Q: What chemical problem does this site pose? The target is a bacteriophage lysin domain-containing protein from Ruoffia, possibly one domain of it.

Target sequence: MASRTAVIQWYLDHEGKVTYAKSKEKRCGPDSYDSASAMFSALIAGRFLPYGSGLGSMSLLLQLDNVLLHEIKRNEIQAGDIFIAGFKRKHLSEHAYTGVALDFHNVIYCIEDADGIIRTTNHGWSSRSVKWYRLAEPIDTDFKPRKFISGKTVFVR

Starting minibinder: MTKKEKKKLKKYLKEARKELKKAAKKEFKDKEIQKEFLDINLKFAKFNFLFFKKAGGIEKNPGFLLESIKESIDSKLKHFKAYLKEEKK

A model of the two together, with the target as the first chain:
């Protein structure tokens, strides 16, 4: 069953414990993540993505729009909503990043400038460069995800 | 699943197998290791298809699943190597 709380909890569990890295060797954990790989890890932990999805890029994350990501207005932000930032016009810049809302004002995210996962406020964030999304409601699944629970079983590190 | 959906799954798995096999051959010399990597990740590919079918994702973004495999090769290899290390204990 999908859980927004588990998405948040993944970030909380890794806050202050991982560094930022975008290299192929390091970006997919367990010691380092980039902004996208952290989000994919959290979405898998929250069961919004199945384990075998892999840890993709910011571009791949944006392709979940209208599948798992439902765009919302900034005034609708709730805990567990996610953002994608770093748009230049309609495209993601090379400095694009993502994170999850802890509440209306606060987010947690993996970012290069902090060399890891930190909390910050969304004060002053531009609606031109940042978009907010609600994760789709849990899908009723016939699958038994115990083999696919992120980080605990056969294939997640 | 409908007959049309089964055809889409078979086509997707054929394409996924091609990408995963290419990655396995490049990364591993041992054919049994290559086969295990392939078998494991094709099971995940099937599961991911079924998951996204229920979410309506196949129709909304028909290229997503294959692109996900291509972009995630490195993480799949890393997770598999970690899996191999745990089996050795």
């Amino acid at each position: 069953m999908a859980s927004r709380t588990a998405v948040i909890q993944w970030y909380l569990d890794h806050e202050g414990k991982v560094t930022y890295a975008k290299s192929k060797e390091k970006r997919c954990g367990p010691d380092s993540y980039d902004s996208a790989s952290a989000m994919f890890s959290a979405l898998i932990a929250g069961r919004f993505l199945p384990y075998g999805s892999g840890l993709g890029s910011m571009s791949l994350l944006l392709q979940l729009d209208n599948v798992l990501l439902h765009e919302i207005k900034r005034n609708e932000i709730q805990a567990g909503d996610i953002f994608i930032a770093g748009f230049k016009r309609k495209h993601l810049s090379e400095h694009a990043y993502t994170g999850v809302a802890l509440d209306f004002h606060n987010v947690i995210y993996c970012i290069e400038d902090a060399d890891g996962i930190i909390r910050t406020t969304n004060h002053g964030w531009s609606s031109r460069s940042v978009k907010w999304y609600r994760l789709a409601e849990p899908i009723d699944t016939d699958f038994k995800p115990r083999k696919f629970i992120s980080g605990k079983t056969v294939f997640v590190r | 699943m409908t007959k049309k959906e089964k055809k889409k799954l078979k086509k997707y798995l054929k394409e996924a197998r091609k990408e995963l096999k290419k990655a396995a051959k490049k990364e591993f010399k041992d054919k049994e290791i290559q086969k295990e990597f392939l078998d494991i990740n094709l099971k995940f590919a099937k599961f991911n298809f079924l998951f996204f079918k229920k979410a309506g994702g196949i129709e909304k973004n028909p290229g997503f699943l294959l692109e996900s495999i291509k972009e995630s090769i490195d993480s799949k290899l890393k997770h598999f190597k970690a899996y191999l290390k745990e089996e050795k204990k």

A: The site is mostly loops, mixing greasy side chains with exposed backbone and charged groups. A helical binder has to cover the nonpolar parts without stranding polar atoms away from water. All structures and binding changes here are computed by a model, not measured.

Q: Taking the starting binder as the baseline, what does E15D/F47N do?

A: It is predicted to improve binding and becomes the baseline. Position 15, in helix 1, has no steady target contact either way. In helix 2, F47 lies against target P50 and F143, while the smaller, polar N47 keeps only F143. The contacts don't explain the gain.

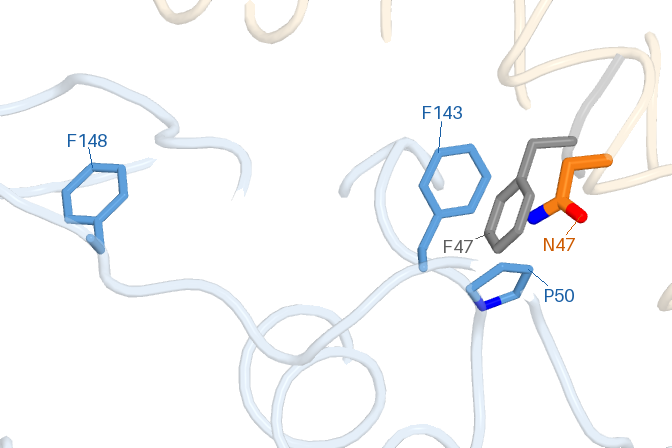
F47N near target P50, F143 and F148, with the old side chain gray, the new one orange and target residues blue. The close-ups each come from a single predicted structure, whose polar contacts are dashed; a bond that most other predictions lack is treated as absent in the text.

Q: What about N47Y/F51G?

A: The predicted effect is strongly negative, with no reliable placement of the binder. In the baseline, N47 touches target F143, and F51, also in helix 2, nestles against target P50, L68, I139 and T141. Glycine removes that ring and favors helices poorly, a plausible cause, though tyrosine may contribute.

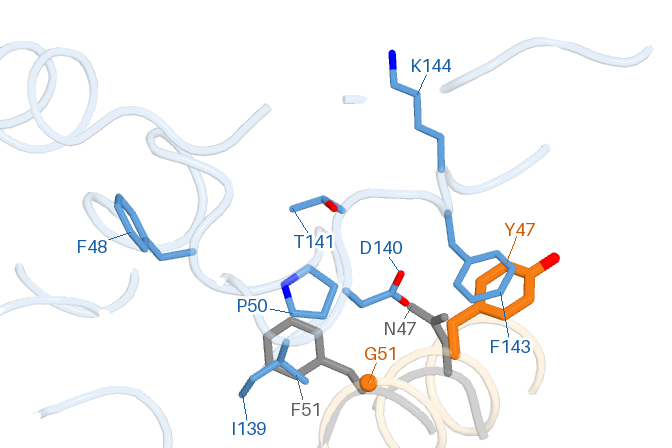
N47Y/F51G near target F48, P50, I139 and F143.

Q: And F51M/K60G?

A: This mutant is expected to be a far weaker binder, and its position is uncertain. Methionine stays greasy but lacks the flat ring. Glycine removes the loop lysine that hydrogen-bonds to target N66's backbone and leans on target V67. Either loss could matter.

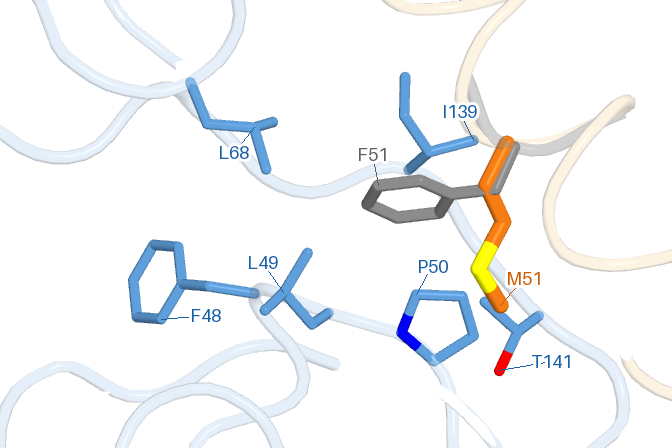
F51M laid onto the earlier pose, near target F48, P50 and L68.

Q: How does N61M/F64P fare?

A: It is predicted to impair binding severely, leaving no dependable complex. The binder's loop residue N61 hydrogen-bonds to target Q63, which a methionine side chain can hardly imitate. F64, in helix 3, covers target L60, Q63 and L64; proline offers less surface and may distort the helix.

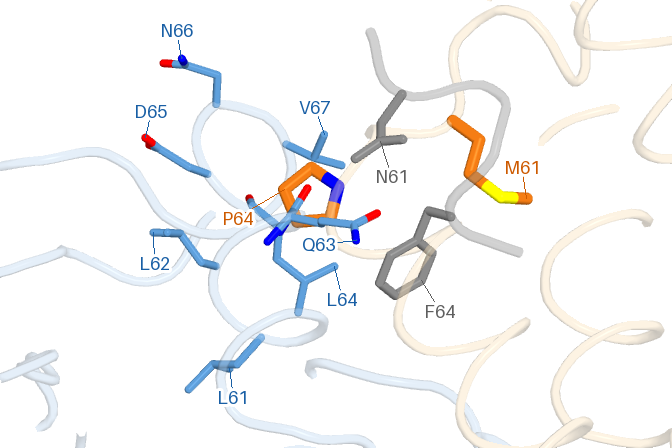
N61M/F64P laid onto the earlier pose, near target Q63, L64 and V67.

Q: What happens with N47S/E71I?

A: The pair is computed to be highly unfavorable, and no arrangement is convincing. Serine shortens the side chain beside target F143. E71, in helix 3, hydrogen-bonds to target S57's side chain and backbone while resting against target L60. Isoleucine cannot supply those bonds, which may be the larger loss.

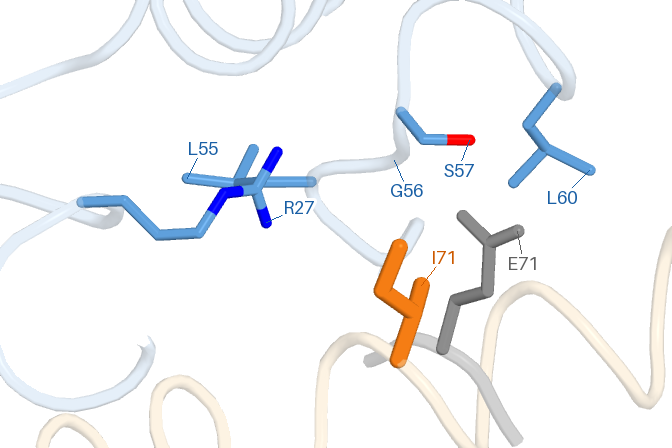
E71I near target G56, S57 and L60.

Q: And A55L/E67Q?

A: This mutant is predicted to bind much more tightly, and both swaps are kept. In helix 2, A55 only grazes target V67, L68 and I139, whereas leucine settles against V67. In helix 3, Q67 retains glutamate's contact with target L60 but loses its hydrogen bond to target Q63. The binder's F51 also gains target F48 and L49. Better nonpolar packing is a likely explanation, though neither swap is isolated.

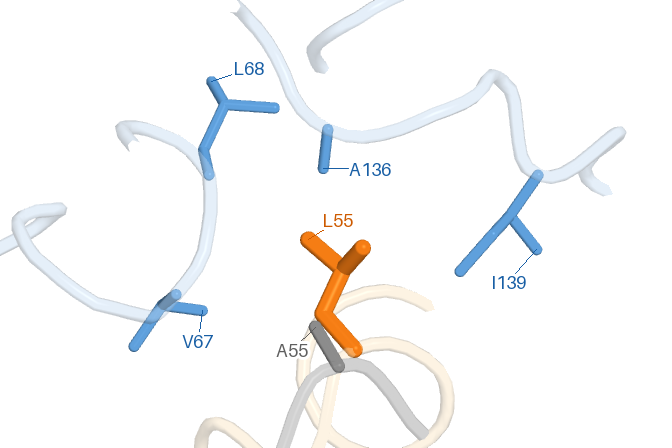
A55L near target V67, L68 and I139.

Q: What does N48P/S72G do?

A: Its predicted effect is negative and large. In helix 2, proline presses against target P50, which asparagine only brushed. In helix 3, glycine loosens serine's contact with target G54. The binder shifts: K54 gains target F143, but N47 loses it and F44 loses target G52. Both newcomers tend to destabilize helices, which may explain the movement.

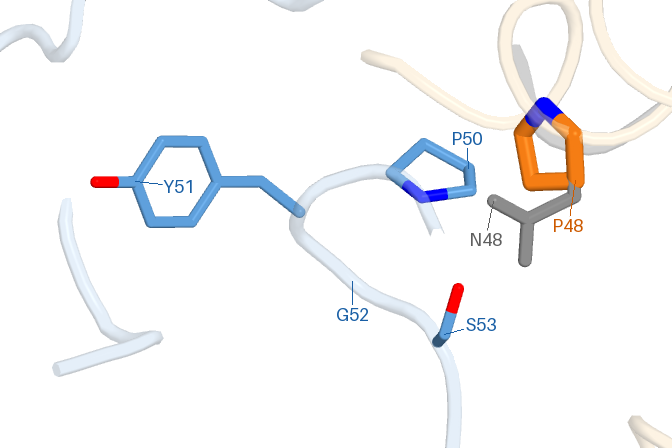
N48P near target P50, Y51, G52 and S53.

Q: How about L55V/H79M?

A: It is predicted to bind more weakly. Valine keeps target V67 and adds target L68 and P138, while position 79 in helix 3 trades a glancing contact with target C28 for one with target Y51. The binder's F51 exchanges target F48 for L68, and its K54 loses target I139. The rearranged patch may fit less well despite its new neighbors.

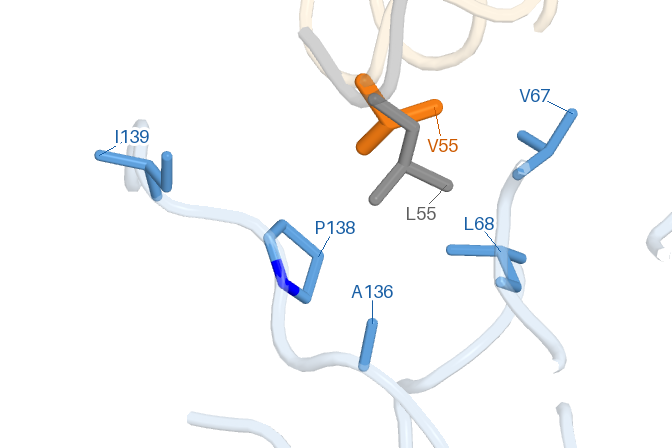
L55V near target V67, L68 and P138.

Q: And F64T/E87R?

A: A much weaker binder is expected, with no trustworthy docking. Small, polar threonine replaces the ring covering target L60 and L64. E87, late in helix 3, just reaches target K152, so arginine could introduce repulsion there.

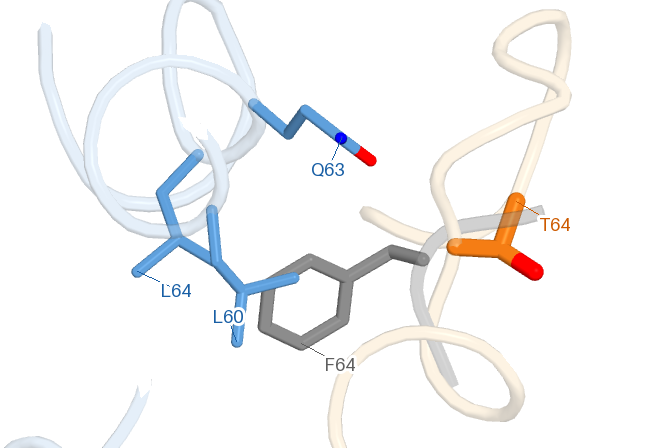
F64T laid onto the earlier pose, near target L60, Q63 and L64.

Q: What comes of N61H/F64E?

A: This is predicted to impair binding greatly, and the binding geometry is unresolved. Histidine may not preserve N61's bond to target Q63's backbone. Glutamate would put a charge against target L60 and L64, where shedding water is probably costly.

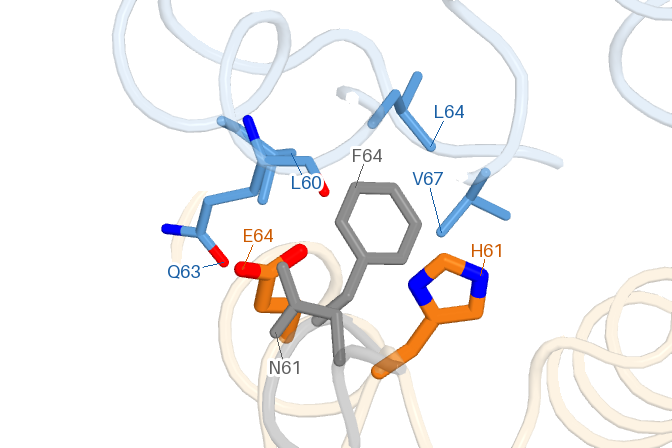
N61H/F64E laid onto the earlier pose, near target L60, Q63 and L64.

Q: What about I40K/I58V?

A: Predicted binding is essentially unchanged, so the baseline stays. In helix 2, I40 skims target F155 and lysine skims target F148. Loop position 58 has no lasting target contact either way. The binder's S75 gains a hydrogen bond to target L55's backbone, without evident benefit.

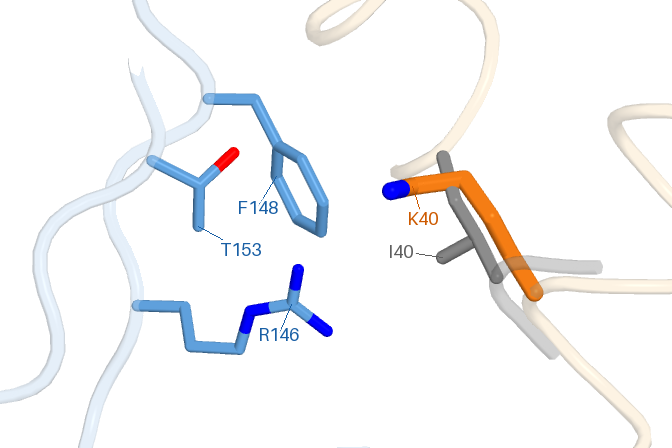
I40K near target R146, F148 and T153.

Q: And F44S/N48D?

A: These swaps are computed to be very unfavorable. F44, in helix 2, spans target Y51, G52 and F155; serine scarcely reaches G52. Aspartate, like asparagine, sits loosely near target P50 and S53, but adds a charge. The binder's N47 also loses target F143. Removing the aromatic cover plausibly accounts for some of the cost.

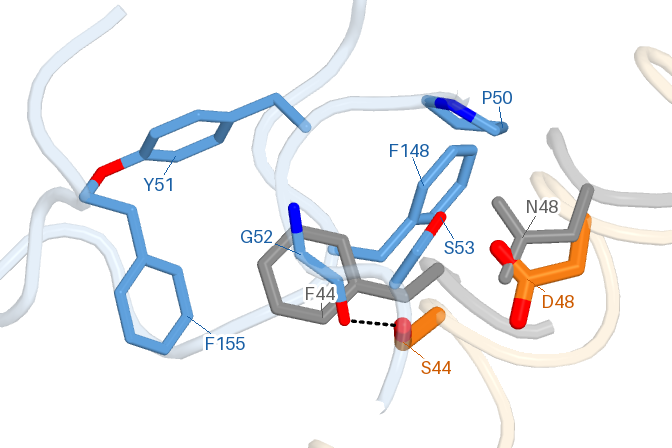
F44S/N48D near target P50, Y51, G52 and F155.

Q: How does N61R/F64Y fare?

A: The predicted effect is positive, making this the baseline. Arginine keeps the bond to target Q63's backbone, adds one to target D65's backbone and lies along target Q63 and V67. Tyrosine still covers target L60 and L64. Elsewhere, the binder's S75 bonds to target L55's backbone and its K54 loses target I139. Arginine's reach may help while the ring preserves packing, but the credit cannot be divided.

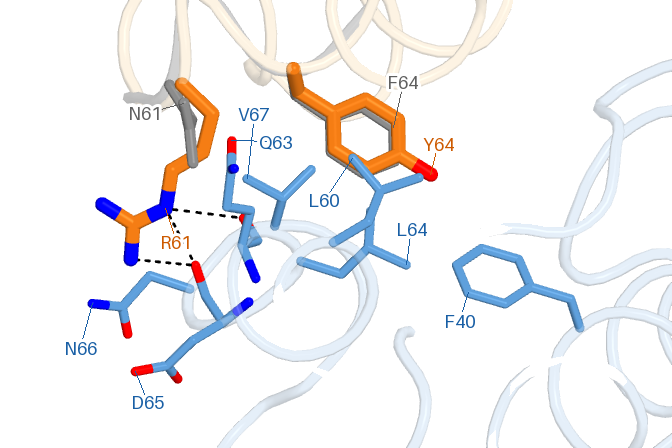
N61R/F64Y near target L60, Q63, L64, D65 and V67.

Q: What does Y64K/E71D do?

A: It is predicted to bind far more weakly, without a credible bound structure. Lysine replaces the ring over target L60 and L64 with a flexible, charged chain. Aspartate keeps E71's charge but may be too short to reach target S57.

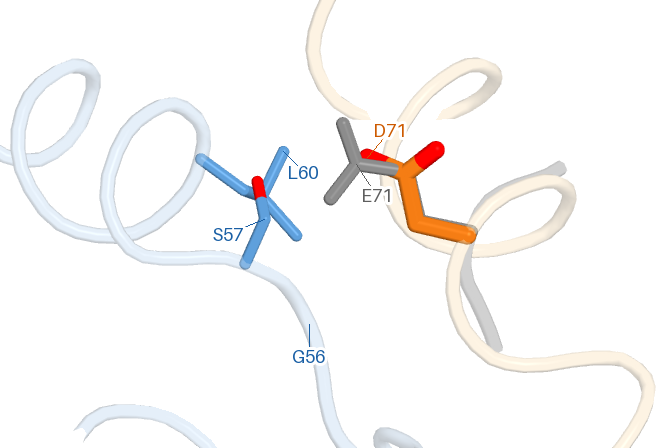
E71D laid onto the earlier pose, near target G56, S57 and L60.

Q: And S75A/F80Y?

A: The computed effect is about neutral, and neither swap is retained. In helix 3, alanine keeps target C28 but loses serine's contact and backbone hydrogen bond with target L55. Position 80, in the same helix, stays off the target. The binder's K54 and L55 gain target I139, perhaps compensating.

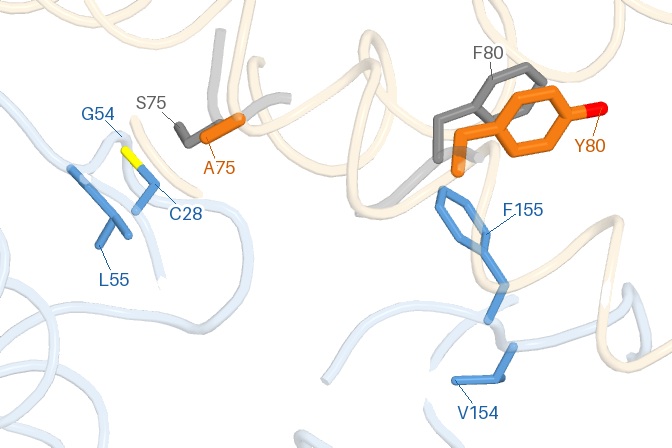
S75A/F80Y near target C28, G54, L55 and V154.

Q: What about L50F/F80M?

A: Binding is expected to stay much the same, as does the baseline. Neither position 50 in helix 2 nor position 80 holds a steady target contact, before or after. The binder's S75 lets go of target L55, suggesting that contact is dispensable.

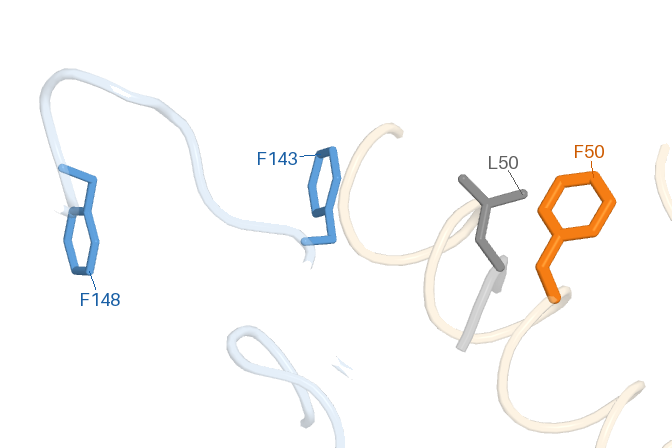
L50F near target F143 and F148.

Q: And N48T/Q67L?

A: No real change is predicted, so the baseline stands. Threonine remains loosely beside target P50 and S53, and leucine meets target L60 as glutamine does. The binder's F44 gains target F143 and its K54 gains target I139, to no clear advantage.

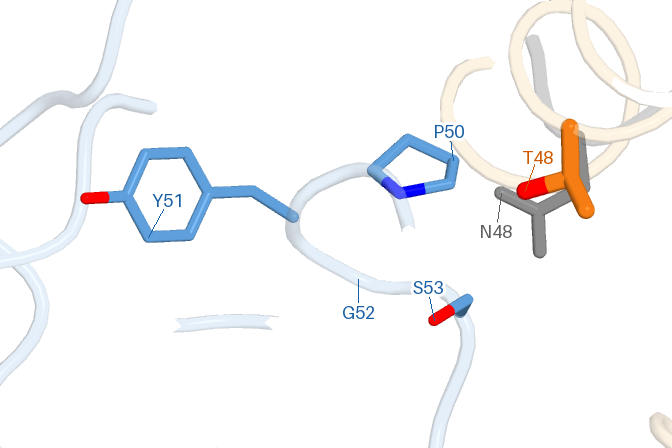
N48T near target P50, G52 and S53.

Q: How does N47I/L50M fare?

A: It is predicted to bind about as well as the baseline, and is not kept. Isoleucine rests against target P50, where asparagine only brushed P50 and F143. Position 50 still lacks a steady partner. The binder's N48 gains a hydrogen bond to target S53 and its K54 reaches target I139, but again extra contacts bring no computed gain.

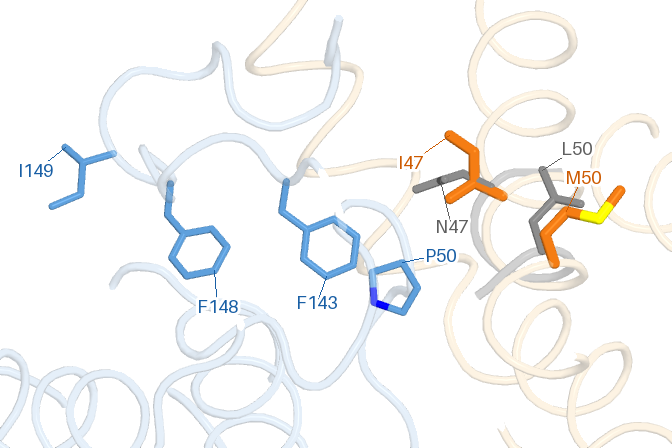
N47I/L50M near target P50, F143 and F148.

Q: Which design comes out best overall?

A: The one carrying E15D/F47N/A55L/N61R/F64Y/E67Q. It is predicted to bind much more tightly than the start, with a confidently modelled interface.

Final sequence: MTKKEKKKLKKYLKDARKELKKAAKKEFKDKEIQKEFLDINLKFAKNNFLFFKKLGGIEKRPGYLLQSIKESIDSKLKHFKAYLKEEKK

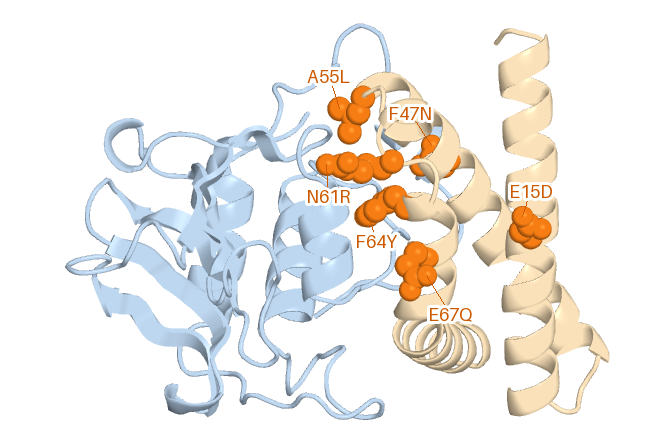
The whole final complex, with the target pale blue, the binder pale orange and side chains differing from the start as orange spheres.

Q: What does this target want from a binder?

A: The predictions favor aromatic side chains at binder position 44, over target Y51 and G52; at 51, against target F48, L49, P50 and F143; and at 64, over target L60 and L64. They also favor leucine at 55, beside target V67.

Around that packing, they favor long polar side chains that reach target backbone: K60 to target N66, R61 to target Q63 and D65, and E71 to target S57. The binder's K76 and K78 also bond to backbone and its E87 pairs with target K152, though their individual worth is unknown.

Binder positions 40, 50, 58 and 80 appear tolerant, as do 47, 67 and 75 for some replacements. The predictions argue against losing the aromatic rings, shortening E71 or removing its charge, and putting proline or glycine in the contacting helices. Since every swap comes paired with another, these residue-level preferences remain inferences.